# Minibinder design against a beta-hydroxyacyl-ACP dehydratase: substitutions step by step

The target was a beta-hydroxyacyl-ACP dehydratase from a Planctomycetota bacterium, an enzyme family of fatty acid synthesis. The binder was a minibinder of 67 residues.

Target sequence: MVDRAIWVSEDRLQCMGVKHCRDDEFWVKCHIPGRPIFPGVLQIEASAQLSSWLFRTRYPALGFLGFMRCDNVIFRGQVVPGDSFYMLIKEVSANPKRFVSDVQGLVNNKLVFEARVTGFAM

Starting binder sequence: MKYLILYEIADEYLKSGGDKNDKKVSKLKDQLKELAKKSKLSEKDKTEYIKLVMEILEIIEKEAKKQ

Computed backbone of the complex, before any changes:
Amino acid sequence: MVDRAIWVSEDRLQCMGVKHCRDDEFWVKCHIPGRPIFPGVLQIEASAQLSSWLFRTRYPALGFLGFMRCDNVIFRGQVVPGDSFYMLIKEVSANPKRFVSDVQGLVNNKLVFEARVTGFAM
Amino acid sequence: MKYLILYEIADEYLKSGGDKNDKKVSKLKDQLKELAKKSKLSEKDKTEYIKLVMEILEIIEKEAKKQ
Repeated sequence: MVDRAIWVSEDRLQCMGVKHCRDDEFWVKCHIPGRPIFPGVLQIEASAQLSSWLFRTRYPALGFLGFMRCDNVIFRGQVVPGDSFYMLIKEVSANPKRFVSDVQGLVNNKLVFEARVTGFAM
Repeated sequence: MKYLILYEIADEYLKSGGDKNDKKVSKLKDQLKELAKKSKLSEKDKTEYIKLVMEILEIIEKEAKKQ
């Protein structure tokens, strides 16, 4: 769900990525017909994928990473086709078995999404 | 709510050094540091934070595409 990682900090605890919301994507026709909106659950999923990717850059031998939980999820604005959804990731705690990351999503100079995401290595 | 990745992204950009955007990124970093000193951000401050982060982001994306 992430188009590109734009920047990764030297310690690999922070990164920035982007998801370009196109008008030809699968969710545009079904969520919501006549009023396409990038679903909040896909905002969570994109940020979790980027967070997991960042964690794997420090633990390359990991097997499966599961999405464990999300906390303090807030949607502050809508994301529509034509928008670029930028994600700021800061890993706030981790060990080889799990990570906890804070996430902020930005569109058009607005904070539109924030959450705390936890992933677990199986 | 805590704002992520304030001036660290500017610091890392400036470490590579030697490009035409160094002065602009340094100015944006200083502005972000001033906001970070505040114990509480107003809604105007929050809007300014997002604007500054987006300006740095645009510079980073533009430079990455040249490579």

The site lay mostly on the target's strands, including Arg4, Ile6, Trp7, Gln14, Met16, Tyr86, Leu88, Lys90, Asp102, Gln104 and Leu106, with loop residues such as Ser9, Glu10, Arg76 and Asn109 at its edges. It mixed greasy and aromatic surface with charges of both signs. The binder met it with helix 1, helix 3 and its N-terminal loop.

Structures and binding effects alike were computed by a structure prediction model and its scoring of the interface; nothing was measured. Each step started from the parent, the best design so far. The starting design had no settled predicted pose, so its own contacts could not be read.

## 1. S16Q

What was modeled first was S16Q, in helix 1 of the starting design, and it appeared to leave predicted binding about unchanged. The parent stayed as it was. Gln16 came only loosely near the target's Trp7, Val8, Ser9 and Glu10. With no reliable earlier pose for Ser16, there was no before-and-after comparison to make. A longer polar side chain could reach this edge of the site, but such slight contact probably added little.

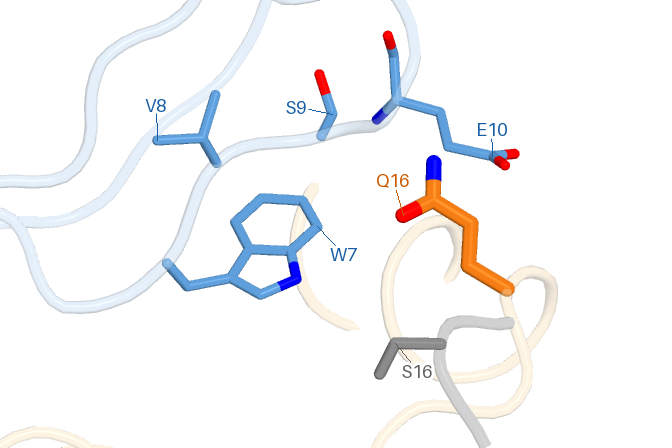
Close-up of S16Q near target residues Trp7, Val8, Ser9 and Glu10, with the old side chain gray, the new one orange and the target's residues blue; the old binder is laid onto the new pose. Each close-up shows one of several predicted models, with close polar atoms joined by dashes; a bond that most other predictions lack is treated as absent in the text.

## 2. E12S

E12S, also in helix 1, appeared beneficial to predicted binding, and it was carried forward. Glu12 had no readable contacts in the unsettled starting pose. Ser12 lay against the target's Trp7 and hydrogen-bonded to Gln14. A plausible reason is that a small, uncharged side chain suited a spot beside an aromatic ring and a neutral polar residue better than a longer, negatively charged one did.

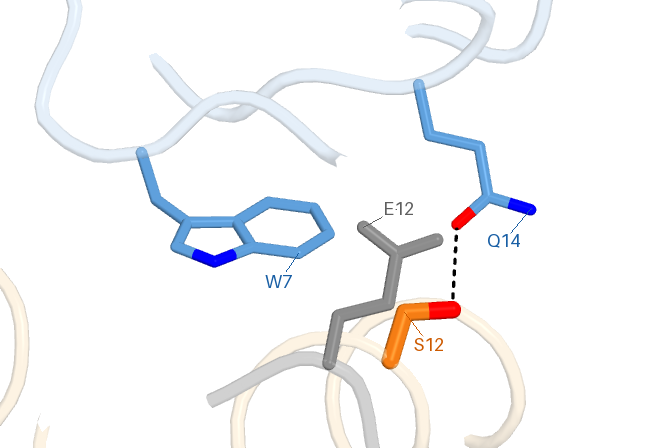
Close-up of E12S beside target residues Trp7 and Gln14, with the old binder laid onto the new pose.

## 3. I5D/S12H/Y13I/L57M

The combination I5D/S12H/Y13I/L57M, with three substitutions in helix 1 and L57M in helix 3, likely disfavored complex formation strongly in the model. The parent was kept. In the parent, Ile5 touched the target's Lys90, Ser12 held Trp7 and Gln14, Tyr13 lay on Trp7, and Leu57 filled space by Met16, Tyr86 and Leu88. The new design had no settled pose, so none of these contacts could be traced. I5D put a charge where a greasy side chain had been, a likely contributor, but the four effects could not be separated.

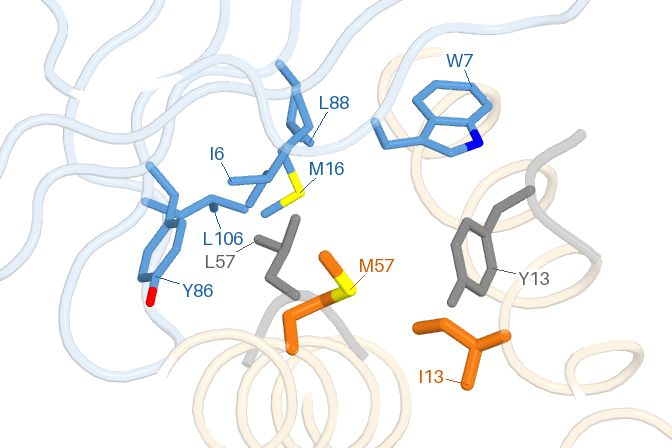
Close-up of L57M and Y13I near target residues Ile6, Trp7, Met16, Tyr86, Leu88 and Leu106.

## 4. I9V

Helix 1 core-facing substitution I9V in the binder: predicted to strengthen binding to the target. It joined the parent. Ile9 had rested on the target's Trp7, Gln14, Met16 and Leu88. Val9 kept the last three and gave up Trp7. Nearby, Tyr13 gained contact with Met16, and the backbone of Leu6 hydrogen-bonded to Gln104. The slightly smaller side chain may have let the helix settle closer, since the gains appeared at its neighbors rather than at position 9 itself.

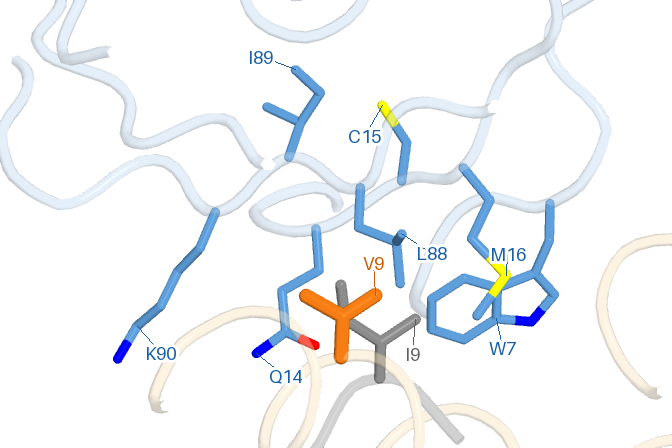
Close-up of I9V near target residues Trp7, Gln14, Cys15, Met16, Leu88, Ile89 and Lys90.

## 5. I5V/S16K/E58K/K65Q

Basically, I5V/S16K/E58K/K65Q pushed predicted binding downward, and the parent was retained. The first two substitutions sat in helix 1, the others in helix 3. Ile5 had covered a broad patch from Leu88 to Lys90 and from Asp102 to Gln104; Val5 held no steady contact there. Lys16 lost even Ser16's weak touch on Trp7, while positions 58 and 65 stayed marginal. The binder's Glu8 also lost its salt bridge with the target's Lys90, and Leu4 took up some of the vacated surface. The shorter side chain at position 5 probably covered less, though the combination does not isolate it.

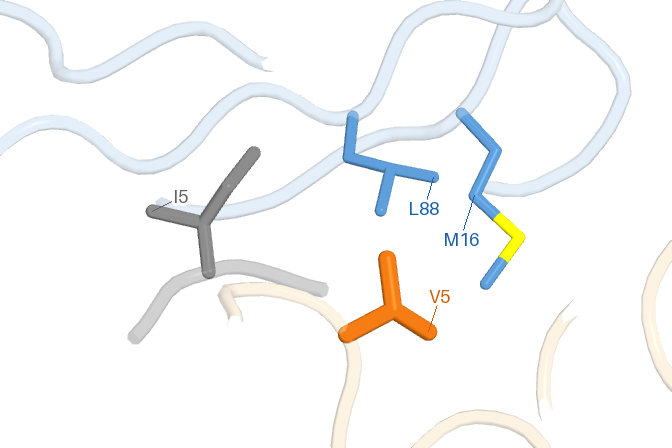
Close-up of I5V near target residues Met16 and Leu88, with the old binder laid onto the new pose.

## 6. K2D/S16Q/E61D/K62E

What was modeled in this step was K2D/S16Q/E61D/K62E, and it appeared to enhance predicted binding to the target. All four substitutions were carried forward. Gln16, in helix 1, now rested against the target's Ser9 and Glu10 and hydrogen-bonded to the backbone of Glu10, where Ser16 had only grazed Trp7. In helix 3, Asp61 kept Glu61's hydrogen bonds to His20 and Tyr86 but touched fewer greasy neighbors. Lys2, in the N-terminal loop, gave up faint contacts with Gln104 and Glu114, and position 62 had no steady contact either way. The longer amide at position 16 offered the clearest new contact, but the gain belonged to the set.

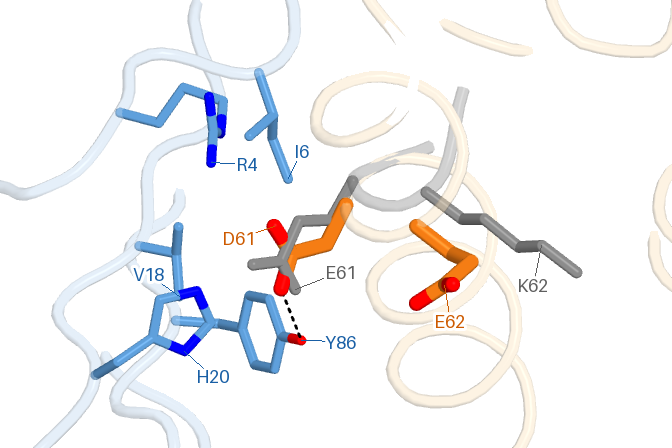
Close-up of E61D and K62E near target residues Arg4, Ile6, Val18, His20 and Tyr86.

## 7. I5M

I5M, a single substitution in helix 1, appeared detrimental to predicted binding, so Ile5 remained in the parent. Met5 actually touched more of the target than Ile5 had, adding Leu88 and Ile89 to Lys90, Asp102, Val103 and Gln104. Around it, however, the Leu6 backbone lost its hydrogen bond to Gln104, Glu8 moved off Lys90, and Val9 moved off Gln14. The longer, more flexible side chain may have been accommodated at its neighbors' expense.

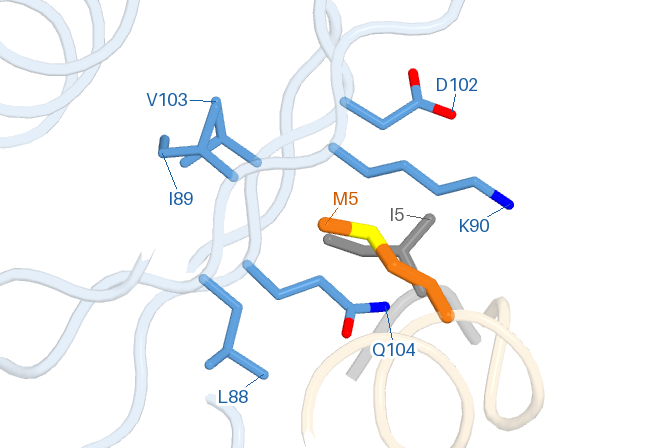
Close-up of I5M near target residues Leu88, Ile89, Lys90, Asp102, Val103 and Gln104.

## 8. M1P

M1P, at the start of the N-terminal loop, likely left complex formation about unaffected in the model. The parent was unchanged. Met1 had no steady contact with the target, and Pro1 managed only light contact with Gln104 and Glu114. With little touching the target before or after, a small predicted effect was unsurprising.

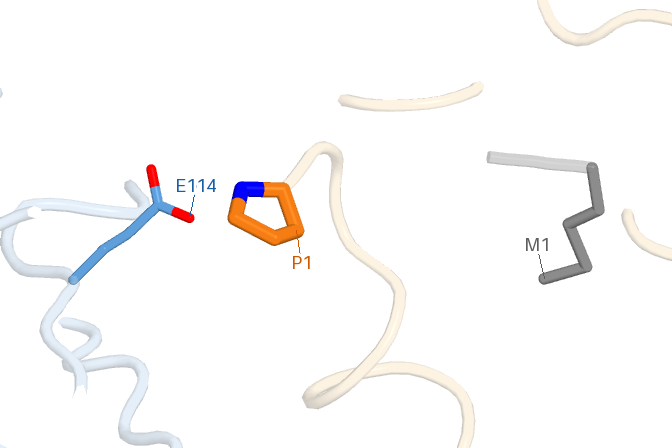
Close-up of M1P near target residue Glu114, with the old binder laid onto the new pose.

## 9. V9T

Helix 1 polar substitution V9T in the binder: predicted to weaken binding to the target severely. Val9 stayed. Val9 had touched the target's Gln14, Met16 and Leu88, whereas Thr9 kept only Met16. Tyr13 also left Met16, and Ile5 left Val103. New contacts by Ser12 on Trp7 and Leu57 on Leu88 did not make up the difference. Threonine is close to valine in size, so its added polarity at a greasy spot was the likelier problem.

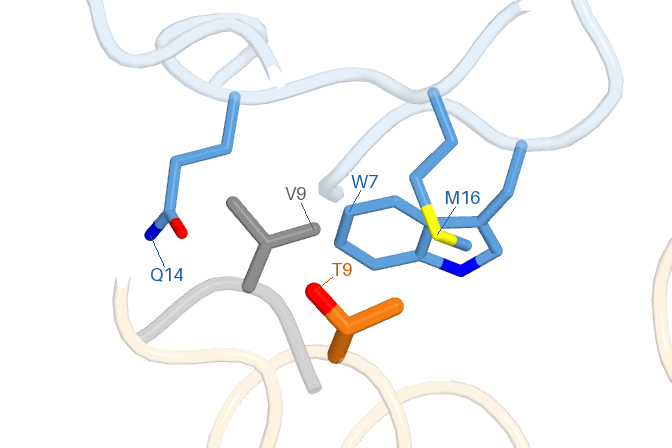
Close-up of V9T near target residues Trp7, Gln14 and Met16, with the old binder laid onto the new pose.

## 10. D61A

Basically, D61A pushed predicted binding far downward, and the parent kept Asp61. This helix 3 residue had hydrogen-bonded to the target's His20 and Tyr86. Ala61 kept contact with Tyr86 and gained some with Ile6, but had no polar group with which to replace those bonds. Ile50, elsewhere in helix 3, also left Leu106. Losing the charged, hydrogen-bonding side chain probably explains much of the drop, because this substitution was tested alone.

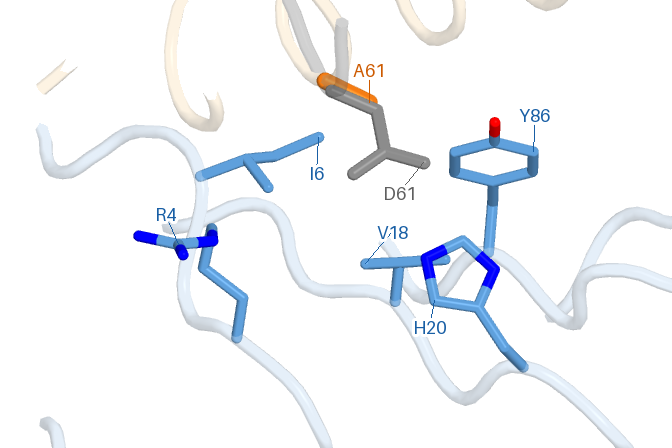
Close-up of D61A near target residues Arg4, Ile6, Val18, His20 and Tyr86.

## 11. M1P/I5M/K51R/I60A

What was modeled here was M1P/I5M/K51R/I60A, and it appeared to enhance predicted binding to the target. The whole set became part of the parent. Pro1 now lay against the target's Arg76 and Leu111, and Met5 again spread over Leu88 to Lys90 and Asp102 to Gln104. In helix 3, Arg51 and Ala60 touched the target less than Lys51 and Ile60 had. Ser12 and Gln16 both gained contact with Trp7, while the Leu6 backbone again lost its bond to Gln104. M1P alone had done about nothing and I5M alone had scored worse, so the benefit depended on the combination or on the two helix 3 changes; the contacts do not settle which.

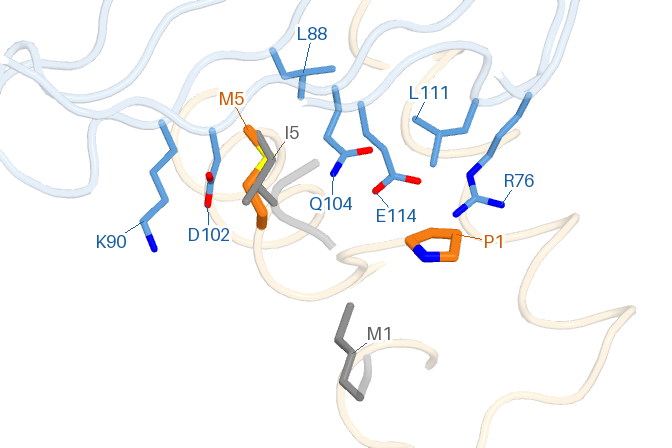
Close-up of I5M and M1P near target residues Arg76, Leu88, Lys90, Asp102, Gln104, Leu111 and Glu114.

## 12. V9I/E58Q/D61S/K65R

The set V9I/E58Q/D61S/K65R, one substitution in helix 1 and three in helix 3, appeared strongly detrimental to predicted binding. The parent stood. The binder shifted in its pose. Asp61 had formed a salt bridge with the target's Arg4 and a hydrogen bond to Tyr86; Ser61 only brushed Arg4 and Ile6. Ile9 regained Trp7 but lost Gln14 and Leu88, and Pro1 left Arg76. Removing the negative charge opposite Arg4 was a likely cost, though four changes were in play.

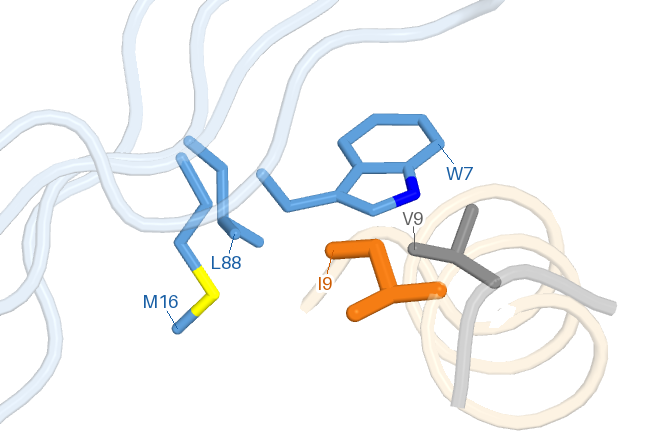
Close-up of V9I near target residues Trp7, Met16 and Leu88, with the old binder laid onto the new pose.

## 13. P1D/S12L/Q16L/M54Y

P1D/S12L/Q16L/M54Y likely disfavored complex formation by a wide margin in the model, and none of it was kept. Asp1 lost Pro1's contacts with Arg76 and Leu111. Leu12 still touched Trp7 but not Gln14, and Leu16 gave up Ser9 and Glu10 along with its hydrogen bond. In helix 3, Tyr54 did the opposite, reaching Leu106 through Asn109 and bonding to the backbone of Asn108. That larger contact did not rescue the set, perhaps because two greasy leucines had replaced hydrogen-bonding side chains.

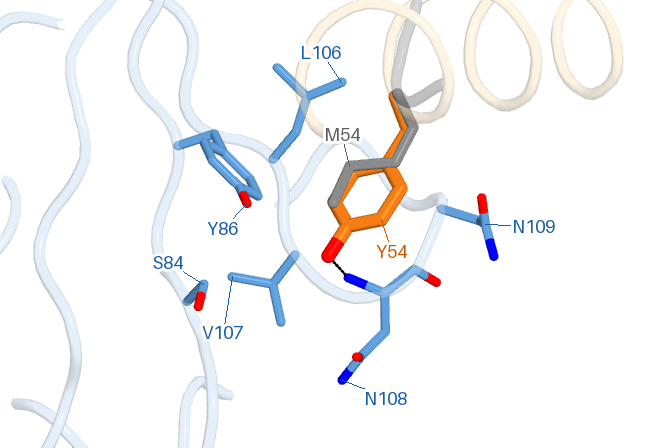
Close-up of M54Y near target residues Ser84, Tyr86, Leu106, Val107, Asn108 and Asn109.

## 14. V9W

Helix 1 aromatic substitution V9W in the binder: predicted to weaken binding to the target. The parent kept Val9. Trp9 still touched the target's Met16 and Leu88 but lost Gln14. Beside it, Ser12 left Trp7 and Tyr13 left Met16. The much larger side chain probably crowded a spot that valine filled comfortably, disturbing its neighbors.

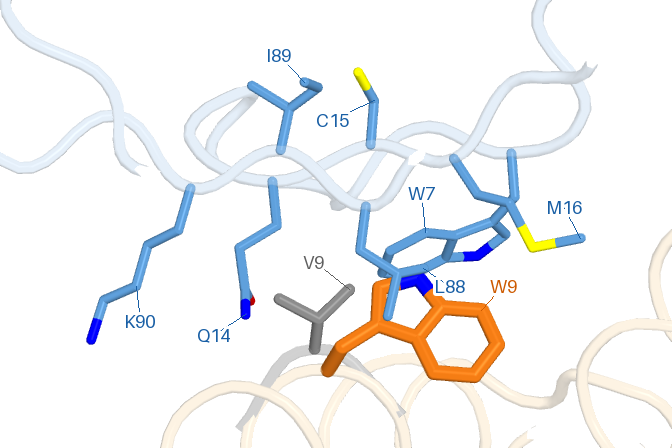
Close-up of V9W near target residues Trp7, Gln14, Cys15, Met16, Leu88, Ile89 and Lys90.

## 15. V9T/S12G/Y13N/A60S

Basically, V9T/S12G/Y13N/A60S pushed predicted binding far downward, and the parent was left alone. The first three substitutions fell in helix 1, the last in helix 3. Before them, Val9 covered Gln14, Met16 and Leu88, Ser12 held Trp7 and Gln14, and Tyr13 lay on Trp7 and Met16. Afterwards no pose was settled enough to read. The set removed greasy, aromatic and hydrogen-bonding side chains together; V9T had already scored far worse alone, but the other shares remain unknown.

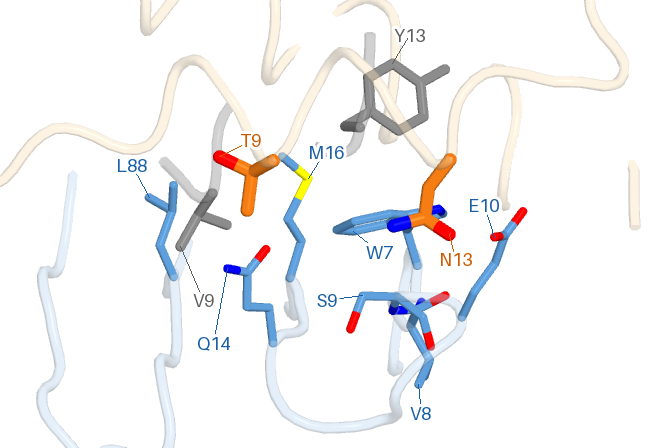
Close-up of V9T and Y13N near target residues Trp7, Val8, Ser9, Glu10, Gln14, Met16 and Leu88, with the variant laid onto the earlier design's pose.

## 16. K65Q

What was modeled in this step was K65Q, near the end of helix 3, and it appeared to leave predicted binding about unaffected. The parent kept Lys65. Both Lys65 and Gln65 rested against the target's Arg4. Glutamine removed a positive charge that sat close to another, which might have been expected to help, but no clear gain was predicted.

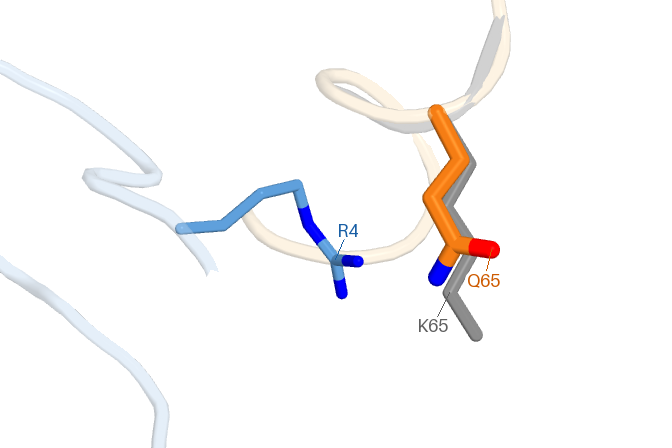
Close-up of K65Q near target residue Arg4.

## 17. A64S

A64S, also in helix 3, appeared inconsequential for predicted binding, and Ala64 remained in the parent. Both side chains touched the target's Ile6, and Ser64 added a hydrogen bond to Arg4. One likely reading is that this extra bond mattered little where Asp61 already paired with Arg4.

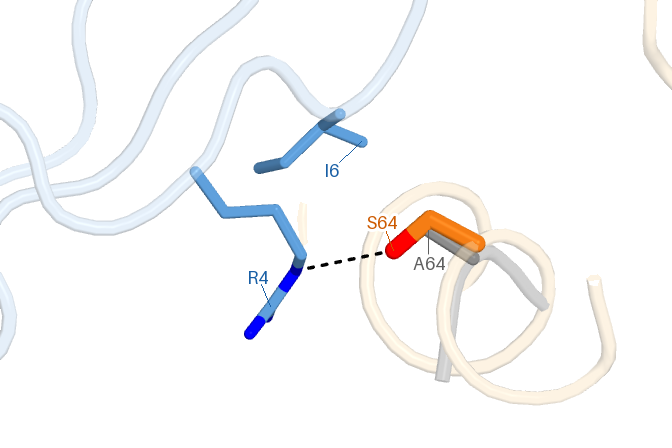
Close-up of A64S near target residues Arg4 and Ile6.

## 18. D2N/S12D/Y13L/V53F

The group D2N/S12D/Y13L/V53F likely disfavored complex formation severely in the model, so the parent was kept. The binder shifted again. Asn2 gained hydrogen bonds to Gln14 and, through its backbone, to Gln104, and no longer placed a negative charge near Asp102. Yet Asp12 lost its bond to Gln14, Leu13 lost steady contact with the target, and Phe53, in helix 3, exchanged Leu88 and Leu106 for Met16. Losing the tyrosine's aromatic contact with Trp7 may have contributed, though the set hides each share.

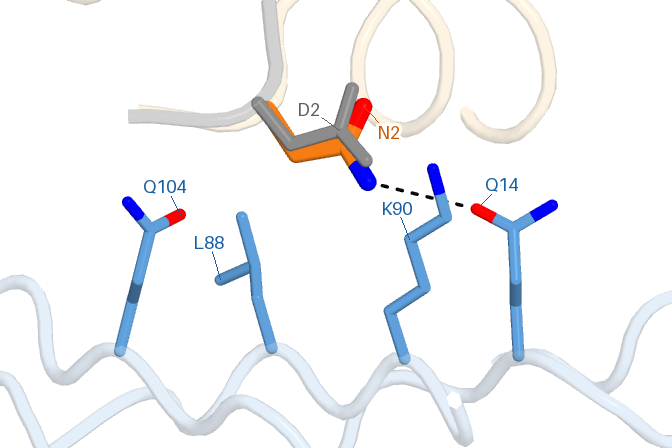
Close-up of D2N near target residues Gln14, Leu88, Lys90 and Gln104, with the old binder laid onto the new pose.

## 19. D2S/V9N/L57I/D61Q

Loop and helix substitutions D2S/V9N/L57I/D61Q in the binder: predicted to weaken binding to the target. The parent stayed as it was. Asn9 kept Leu88 and gained hydrogen bonds around Gln14 and Ile89, but lost Met16. Ile57 lost Leu106. Gln61 held Tyr86 and Ile6 but not the salt bridge with Arg4, and Ser2 bonded to Gln104 through its backbone. Polarity at position 9 and lost charge at position 61 were both plausible costs.

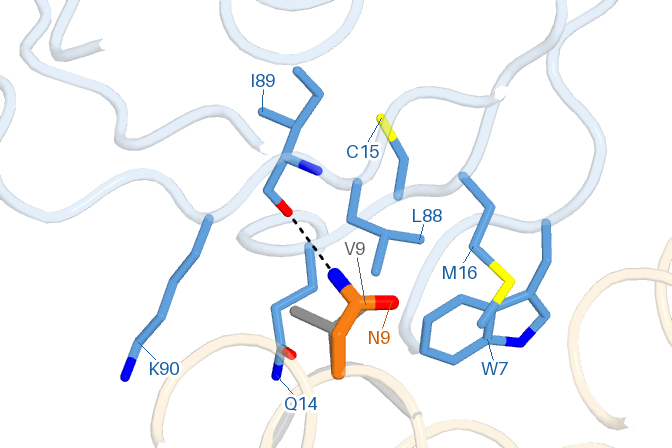
Close-up of V9N near target residues Trp7, Gln14, Cys15, Met16, Leu88, Ile89 and Lys90.

## The final design

The best design overall was the one reached in step 11. It was predicted to bind far better than the starting design, and its modeled pose was confident.

Final binder sequence: PDYLMLYEVADSYLKQGGDKNDKKVSKLKDQLKELAKKSKLSEKDKTEYIRLVMEILEIADEEAKKQ

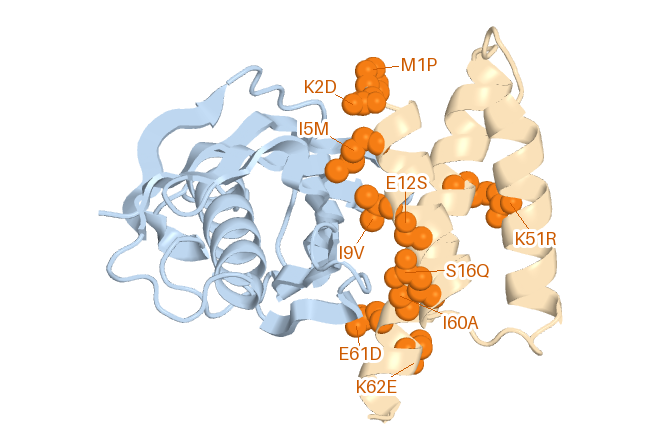
The whole final complex, with the target pale blue, the binder pale orange, and the side chains that differ from the start shown as orange spheres.

## What this target wanted from a binder

The predictions favored a compact, greasy side chain at position 9, facing Gln14, Met16 and Leu88. Valine was the best tried: isoleucine, threonine, tryptophan and asparagine all appeared in designs that scored worse, with threonine and tryptophan tested alone.

They also favored a short acidic side chain at position 61, near Arg4 and Tyr86. Alanine alone was strongly unfavorable, and serine and glutamine each appeared in losing sets.

At position 12, serine beside Trp7 and Gln14 improved on glutamate by itself. Histidine, leucine, glycine and aspartate appeared only in losing combinations. Tyr13, against Trp7 and Met16, was likewise never replaced successfully, but always changed in company. Gln16 seemed useful for reaching Ser9 and Glu10, though its benefit came only within a set.

Position 5 called for a greasy side chain over Lys90 and Asp102 to Gln104, but methionine helped only in combination. Leu57 was best left alone on present evidence, and Glu8 was worth keeping opposite Lys90, although it was never itself tested. Positions 64 and 65 tolerated the single polar changes tried.

The things to avoid, by these predictions, were polar or oversized side chains at position 9 and loss of the acid at position 61. More contact was not a reliable guide either: Met5 alone touched more of the target and still scored worse.